# A nanobody against a Spirochaetota cell shape determination protein

Our target is a cell shape determination protein from Spirochaetota: MSKKTATRTSRPITEYGAISTVLGRETSFSGILNFQRPLEISGEFQGEIESEGFLLISEGAKIRANIKAGTVIVGGEITGNVIATEKLEMLSTGKVNGNIKTSKLQIADGVIFDGNCEMIQPNKD

Our starting nanobody, numbered sequentially along its chain: QVQLVESGGGLVQAEGSLRLSCLVSGDVPPINIMGWYRQAPGKQREFVARILEDIFIKYADSVRGRFTISKDNSKKTLYLQMGSLQPEDTAVYYCRLLGSGVYWGQGTQVTVSS

Backbone model:
């Protein structure tokens, strides 16, 4: 599977900067983030986040947003609703206040979650 | 539980290189963030580098370009390749894993002589 020439056609070239628009721990952003490449947020963000790929909310991040992405990995704090179409993984430092919807859910010990959870049945692929 | 065992530290001359290893064992969930932190005498522990899924790799500004973090899943080992070492890199280096909990290794001493 790997391979092929997986023509990574338009990815590597621009991947560098935009997707790593990482909010440092000492900065904050507000607005709408819409990216196709993996995105990490480690600071404060308010608004909406839309992606088809991987979203990492790292430790220390404080997010007040509605989030939709393929895979969402939560090590920081989210206030808002999260739709993770492929997988939602809450690491032990994670906190979520809001509703979540995902096809695969993993919650570590120590997570603080306050909200409702709805499971989605993904296509078999 | 998860256990982390660091190795590879030692004494090295300035501008030299070292590779630290961190062997991971136990019930490690597939998605986890592994990284390296360091603590110099009299200072707070500081972030050095971390990696998730070979996708999210981050370095502290002070080591970017000189250190490379990598992971070998078949050996269950996290690496930190340290090049162009300077006396300021002298510290105890700790391996950390965030997943089902937060786990730390015992630390390995790196000393860079001028």
């Amino acid at each position: 599977m790997s391979k092929k020439t997986a023509t990574r056609t338009s990815r590597p070239i621009t991947e560098y900067g935009a997707i790593s628009t990482v909010l440092g721990r000492e900065t904050s952003f507000s607005g709408i983030l819409n990216f196709q490449r993996p995105l990490e947020i480690s600071g404060e963000f308010q608004g909406e986040i839309e992606s088809e790929g991987f979203l990492l909310i790292s430790e220390g991040a404080k997010i007040r947003a509605n989030i939709k992405a393929g895979t969402v990995i939560v090590g920081g704090e989210i206030t808002g609703n999260v739709i993770a179409t492929e997988k939602l993984e809450m690491l032990s430092t994670g906190k979520v206040n809001g509703n979540i919807k995902t096809s695969k859910l993993q919650i570590a010990d120590g997570v603080i979650f306050d909200g409702n959870c709805e499971m989605i049945q993904p296509n078999k692929d | 539980q998860v256990q982390l065992v660091e190795s590879g530290g030692g004494l090295v001359q300035a501008e030299g290189s070292l590779r630290l290893s961190c062997l991971v064992s136990g019930d490690v969930p597939p998605i986890n963030i592994m990284g390296w932190y360091r603590q110099a005498p009299g200072k707070q522990r500081e972030f050095v580098a971390r990696i998730l899924e070979d996708i999210f790799i981050k370095y502290a500004d002070s080591v970017r370009g000189r250190f490379t973090i990598s992971k070998d899943n078949s050996k269950k080992t996290l690496y930190l390749q340290m090049g162009s070492l300077q006396p300021e890199d002298t510290a105890v280096y700790y391996c950390r894993l965030l997943g089902s909990g937060v786990y730390w290794g015992q630390g390995t001493q790196v000393t860079v002589s001028s």

Every structure and binding effect here, however plausible, is computed rather than measured.

## CDR2 beside the target's F54 and E40

We begin with E53L in the binder's CDR2, and the predicted affinity rises. The glutamate has no steady partner, whereas leucine rests against the target's F54, and the binder's I55 gains a backbone hydrogen bond to target S20. Covering an aromatic ring with a greasy side chain plausibly helps. This design becomes the parent, the best so far, on which we make the next mutation.

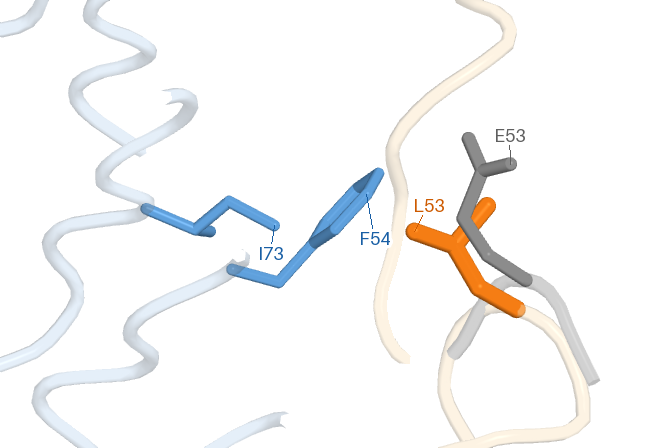
E53L with target F54 and I73, showing the old side chain in gray, the new one in orange and the target's residues in blue. Only one of the repeated predictions is pictured each time, with dashes for its possible hydrogen bonds; a bond that most other predictions lack is treated as absent in the text.

With K58R, also in CDR2, the binder is expected to bind more tightly. Both side chains sit near the like charge of target R25, but arginine adds a salt bridge to target E40 and a hydrogen bond to S42. Its longer reach and broad charged tip probably make that possible. We carry R58 forward.

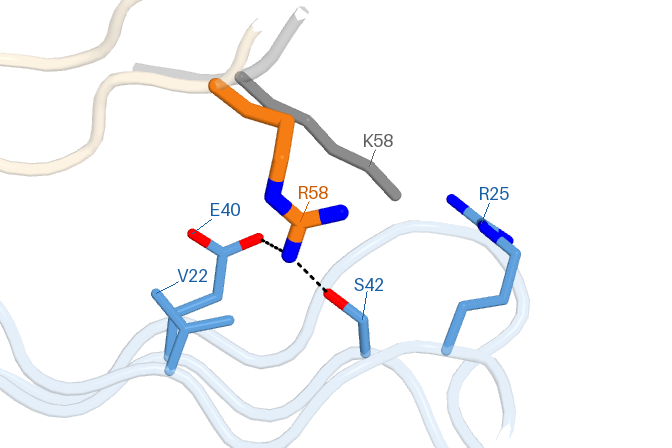
K58R with target V22, R25, E40 and S42.

R50Y, in the same loop, yields a looser binder in the prediction. Arginine forms a salt bridge with target E40, while tyrosine hydrogen-bonds to it and lies against it. Perhaps those contacts cannot make up for the lost charge, or the large ring fits awkwardly. The parent keeps R50.

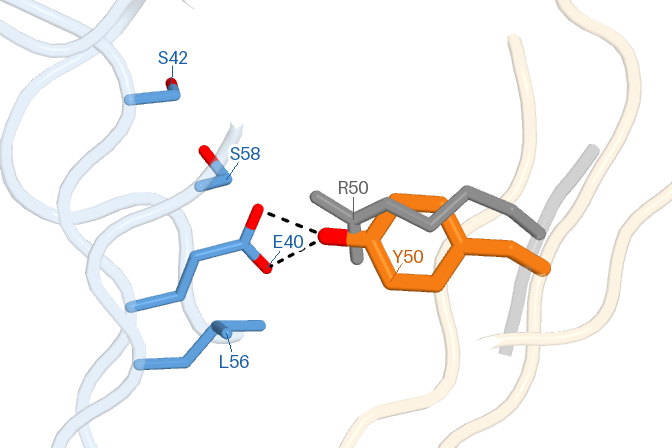
R50Y with target E40, S42, L56 and S58.

## The hydrophobic stretch of CDR2

With F56M introduced, the predicted affinity falls sharply. The binder's phenylalanine nestles among target S20, P38, L39, E40, F54 and L56. Methionine keeps most of these neighbors but loses S20, and the binder's I55 comes off target F54. A flexible chain seems a poor substitute for a flat, rigid ring, so F56 stays.

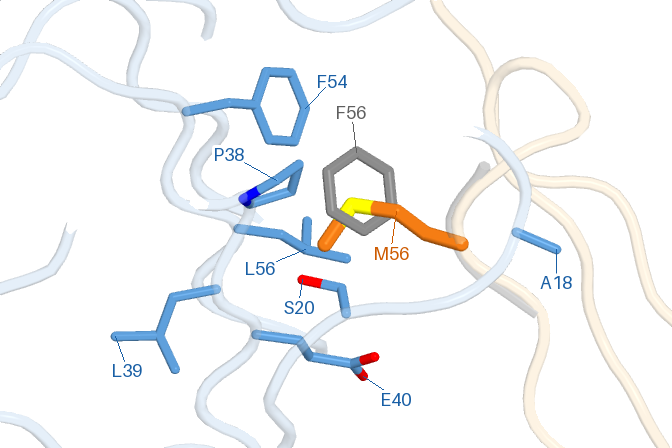
F56M, with the old binder laid onto the new pose, beside target A18, S20, P38, L39, E40, F54 and L56.

With F56L, the binder is expected to bind far less tightly. The complex cannot be placed reliably, so we cannot say what leucine touches. Together with methionine, it suggests that hydrophobicity alone is not enough here, and we again keep the ring.

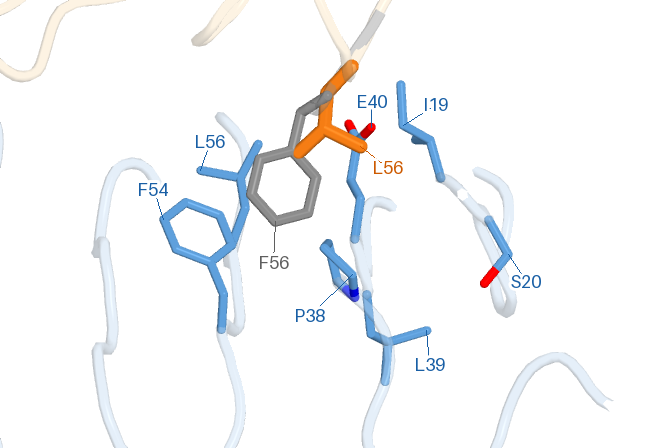
F56L with target I19, S20, P38, L39, E40, F54 and L56.

L52V yields a much looser binder in the model. Leucine sits against target L56 and I73, on the target's strands, and the shorter valine only grazes them. The binder's R58 gains contact with target V22 and moves away from R25, but that apparently cannot offset the lost reach. L52 remains.

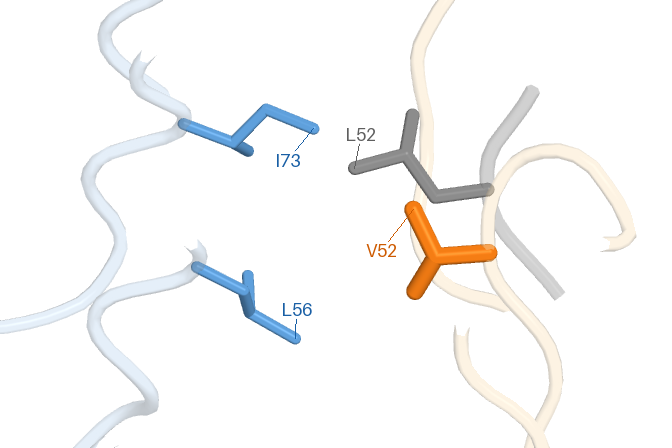
L52V with target L56 and I73.

With I55W introduced, the computed affinity falls. Tryptophan still lies against target P38 and F54, but isoleucine's backbone hydrogen bond to S20 disappears. Elsewhere, the binder's I33 meets target L56, while R58 reaches V22, leaves R25 and loses its bond to S42. The bulky ring may be nudging the loop out of place, and we keep isoleucine.

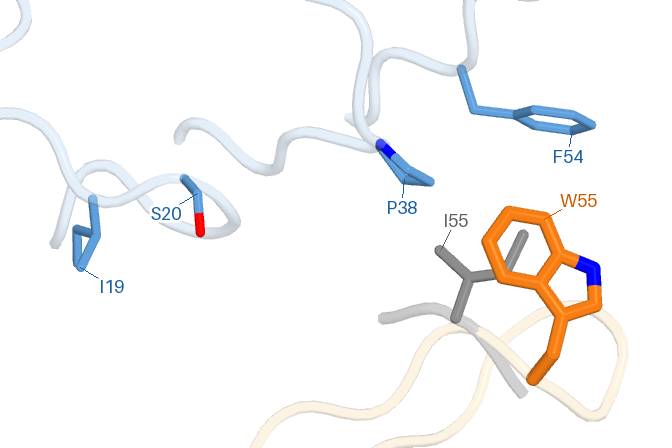
I55W with target I19, S20, P38 and F54.

With I55Q, we expect the binder to bind much less tightly. Glutamine gives up target S20, P38 and F54, and merely brushes E15. The binder's L52 picks up target F54, but its F56 loses S20 and L39, and its I31 loses K87. Position 55 seems to need a hydrophobic side chain of moderate size, so I55 stays.

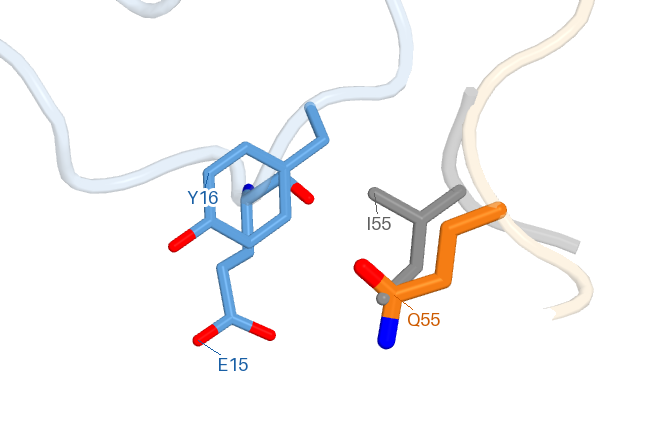
I55Q, with the old binder laid onto the new pose, beside target E15 and Y16.

## Around the target's E40 and L91

R50H yields a binder predicted to be tighter. Histidine replaces the salt bridge to target E40 with a hydrogen bond. Meanwhile, the binder's I33 reaches target L56, its F56 reaches L55, and its I55 bonds backbone to backbone with S20. The binder's I31 loses target K87, and its R58 leaves both S42's hydrogen bond and R25's like charge.

Remember that tyrosine also hydrogen-bonds to E40, so that bond alone cannot explain the gain. Histidine's smaller size may let the surfaces settle closer. H50 joins the parent.

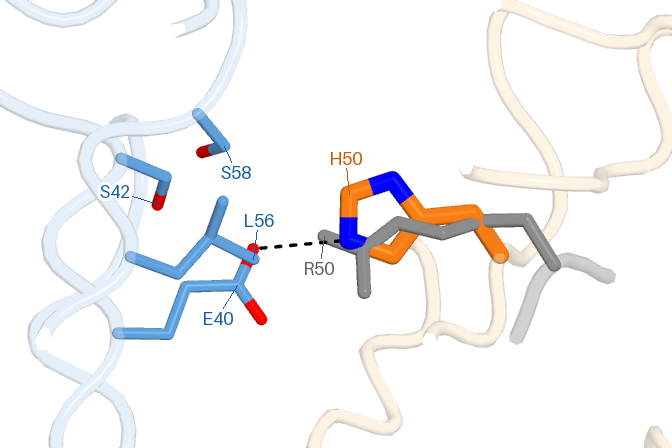
R50H with target E40, S42, L56 and S58.

Now to CDR3. With L98F introduced, the predicted affinity drops steeply. Leucine rests on L91 and T93 in a target loop, while the phenylalanine variant has no trustworthy pose. The ring may be too large for the site, though we have no contacts to confirm it. We retain L98.

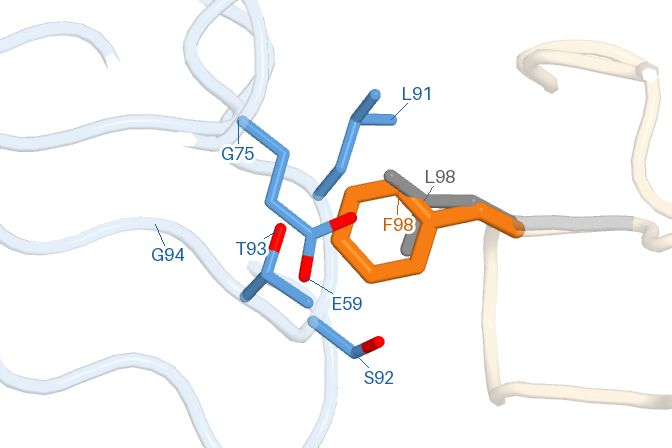
L98F, with the variant laid onto the earlier design's pose, beside target E59, G75, L91, S92, T93 and G94.

Back in CDR2, R58Y is expected to make the binder bind far less tightly. In this parent, arginine lies along target V22, E40 and S42 and forms a salt bridge with E40. The tyrosine variant's placement is uncertain, but a neutral ring cannot supply that charge pair. R58 stays.

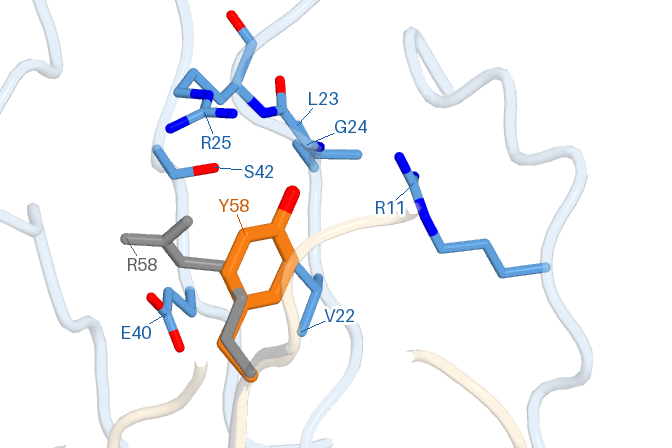
R58Y, with the variant laid onto the earlier design's pose, beside target R11, V22, L23, G24, R25, E40 and S42.

R58K, which restores the original residue, yields a much looser binder in the prediction. Again there is no dependable pose. Lysine keeps the positive charge, so arginine's reach and hydrogen-bonding geometry probably matter too, as the earlier K58R step suggests. We keep arginine.

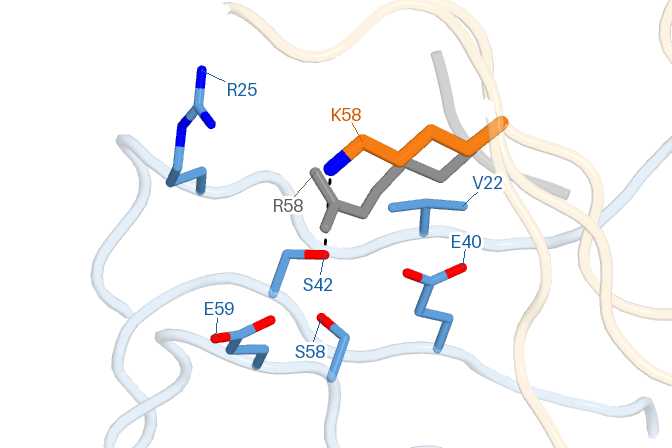
R58K with target V22, R25, E40, S42, S58 and E59.

## Across the three loops

With D54L introduced in CDR2, the predicted affinity holds about steady. Aspartate only skims target I19, while leucine makes a backbone-to-backbone hydrogen bond with target A18. The binder's R64 also moves away from the like charge of target R11. A backbone bond needs no particular side chain, and leucine finds nothing to pack against, which may explain the small effect. D54 remains.

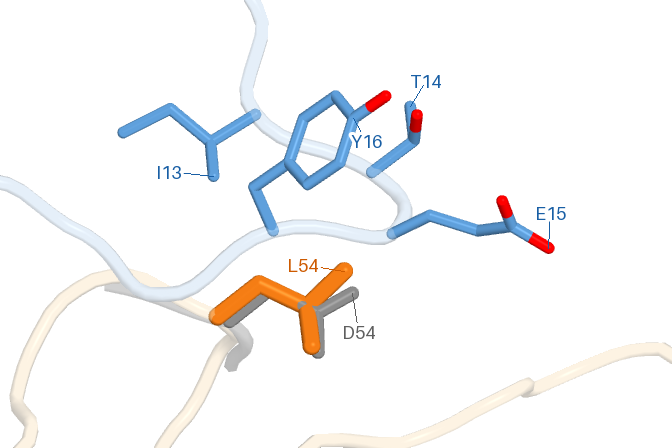
D54L with target I13, T14, E15 and Y16.

With L98A in CDR3, the binder is expected to bind much less tightly. Its position on the target becomes uncertain, and a methyl group is probably too short to cover target L91 and T93 as leucine does. With both a larger and a smaller residue faring poorly, the site appears selective for size. L98 stays.

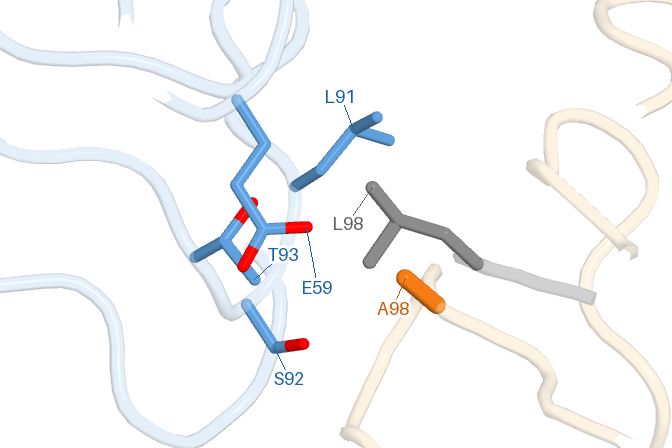
L98A with target E59, L91, S92 and T93.

N32A, in CDR1, yields a binder computed to be tighter. Neither asparagine nor alanine holds a steady contact with the target. The binder's R64 leaves target R11, but that also happens with D54L, without a gain, so the contacts do not explain this result. Alanine might help shape the loop carrying the binder's I31 and I33. We carry A32 forward.

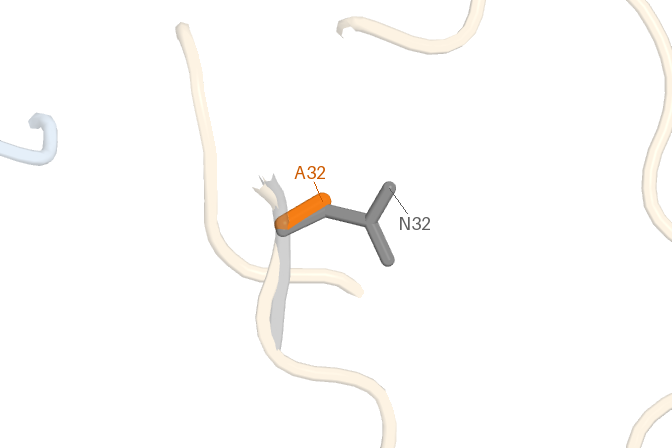
N32A, with no target residue close enough to be drawn.

With H50K introduced in CDR2, the predicted affinity falls. Lysine replaces histidine's hydrogen bond to target E40 with a salt bridge and adds a hydrogen bond to target S58, while the binder's L98 gains target E59. But the binder's I55 loses its bond to target S20, its I57 loses A18, and its R58 loses contact with S42. As with arginine, a long charged chain here may cost more in overall fit than it earns. We keep H50.

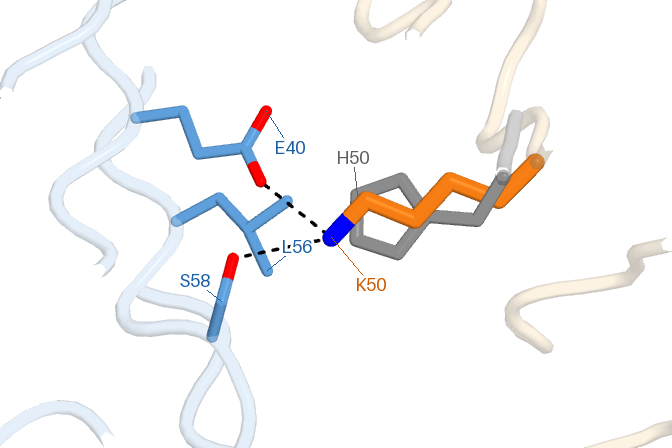
H50K with target E40, L56 and S58.

## What this target wants

Our best design combines N32A, R50H, E53L and K58R, and is predicted to bind far more tightly than the starting nanobody: QVQLVESGGGLVQAEGSLRLSCLVSGDVPPIAIMGWYRQAPGKQREFVAHILLDIFIRYADSVRGRFTISKDNSKKTLYLQMGSLQPEDTAVYYCRLLGSGVYWGQGTQVTVSS

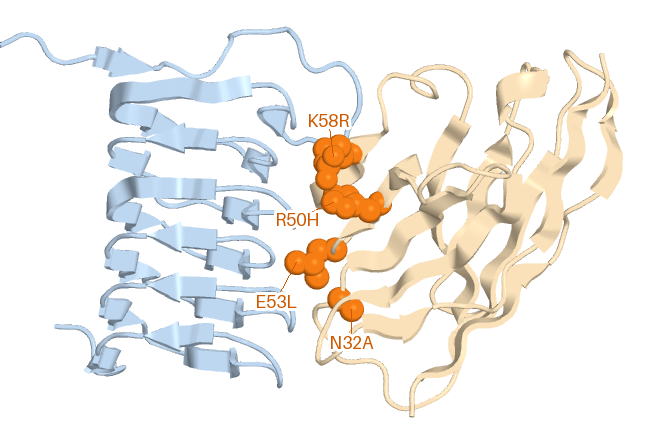
The whole final complex, with the target in pale blue, the binder in pale orange and the side chains that differ from the start as orange spheres.

The predictions favor a closely fitted hydrophobic CDR2. That means an aromatic F56 on the patch around target P38, F54 and L56, an L52 long enough to reach target L56 and I73, and L53 and I55 against target F54. Facing target E40, they favor a compact histidine at binder position 50 and arginine at 58.

In CDR3, they favor a mid-sized leucine at 98 against target L91 and T93, and in CDR1, alanine over asparagine at 32. The confidently modelled final interface also has the binder's I31 on target I73, K87 and E89, I33 on L56 and L91, I57 on A18, R96 paired with E59, and G99 bonded to the backbone of S92. We have not varied those positions.

What should we avoid? In the binder, the predictions argue against losing the ring at 56, shortening 52, making 55 polar or bulky, resizing 98, putting lysine or tyrosine at 58, and placing a long or large side chain at 50, even one that offers a salt bridge.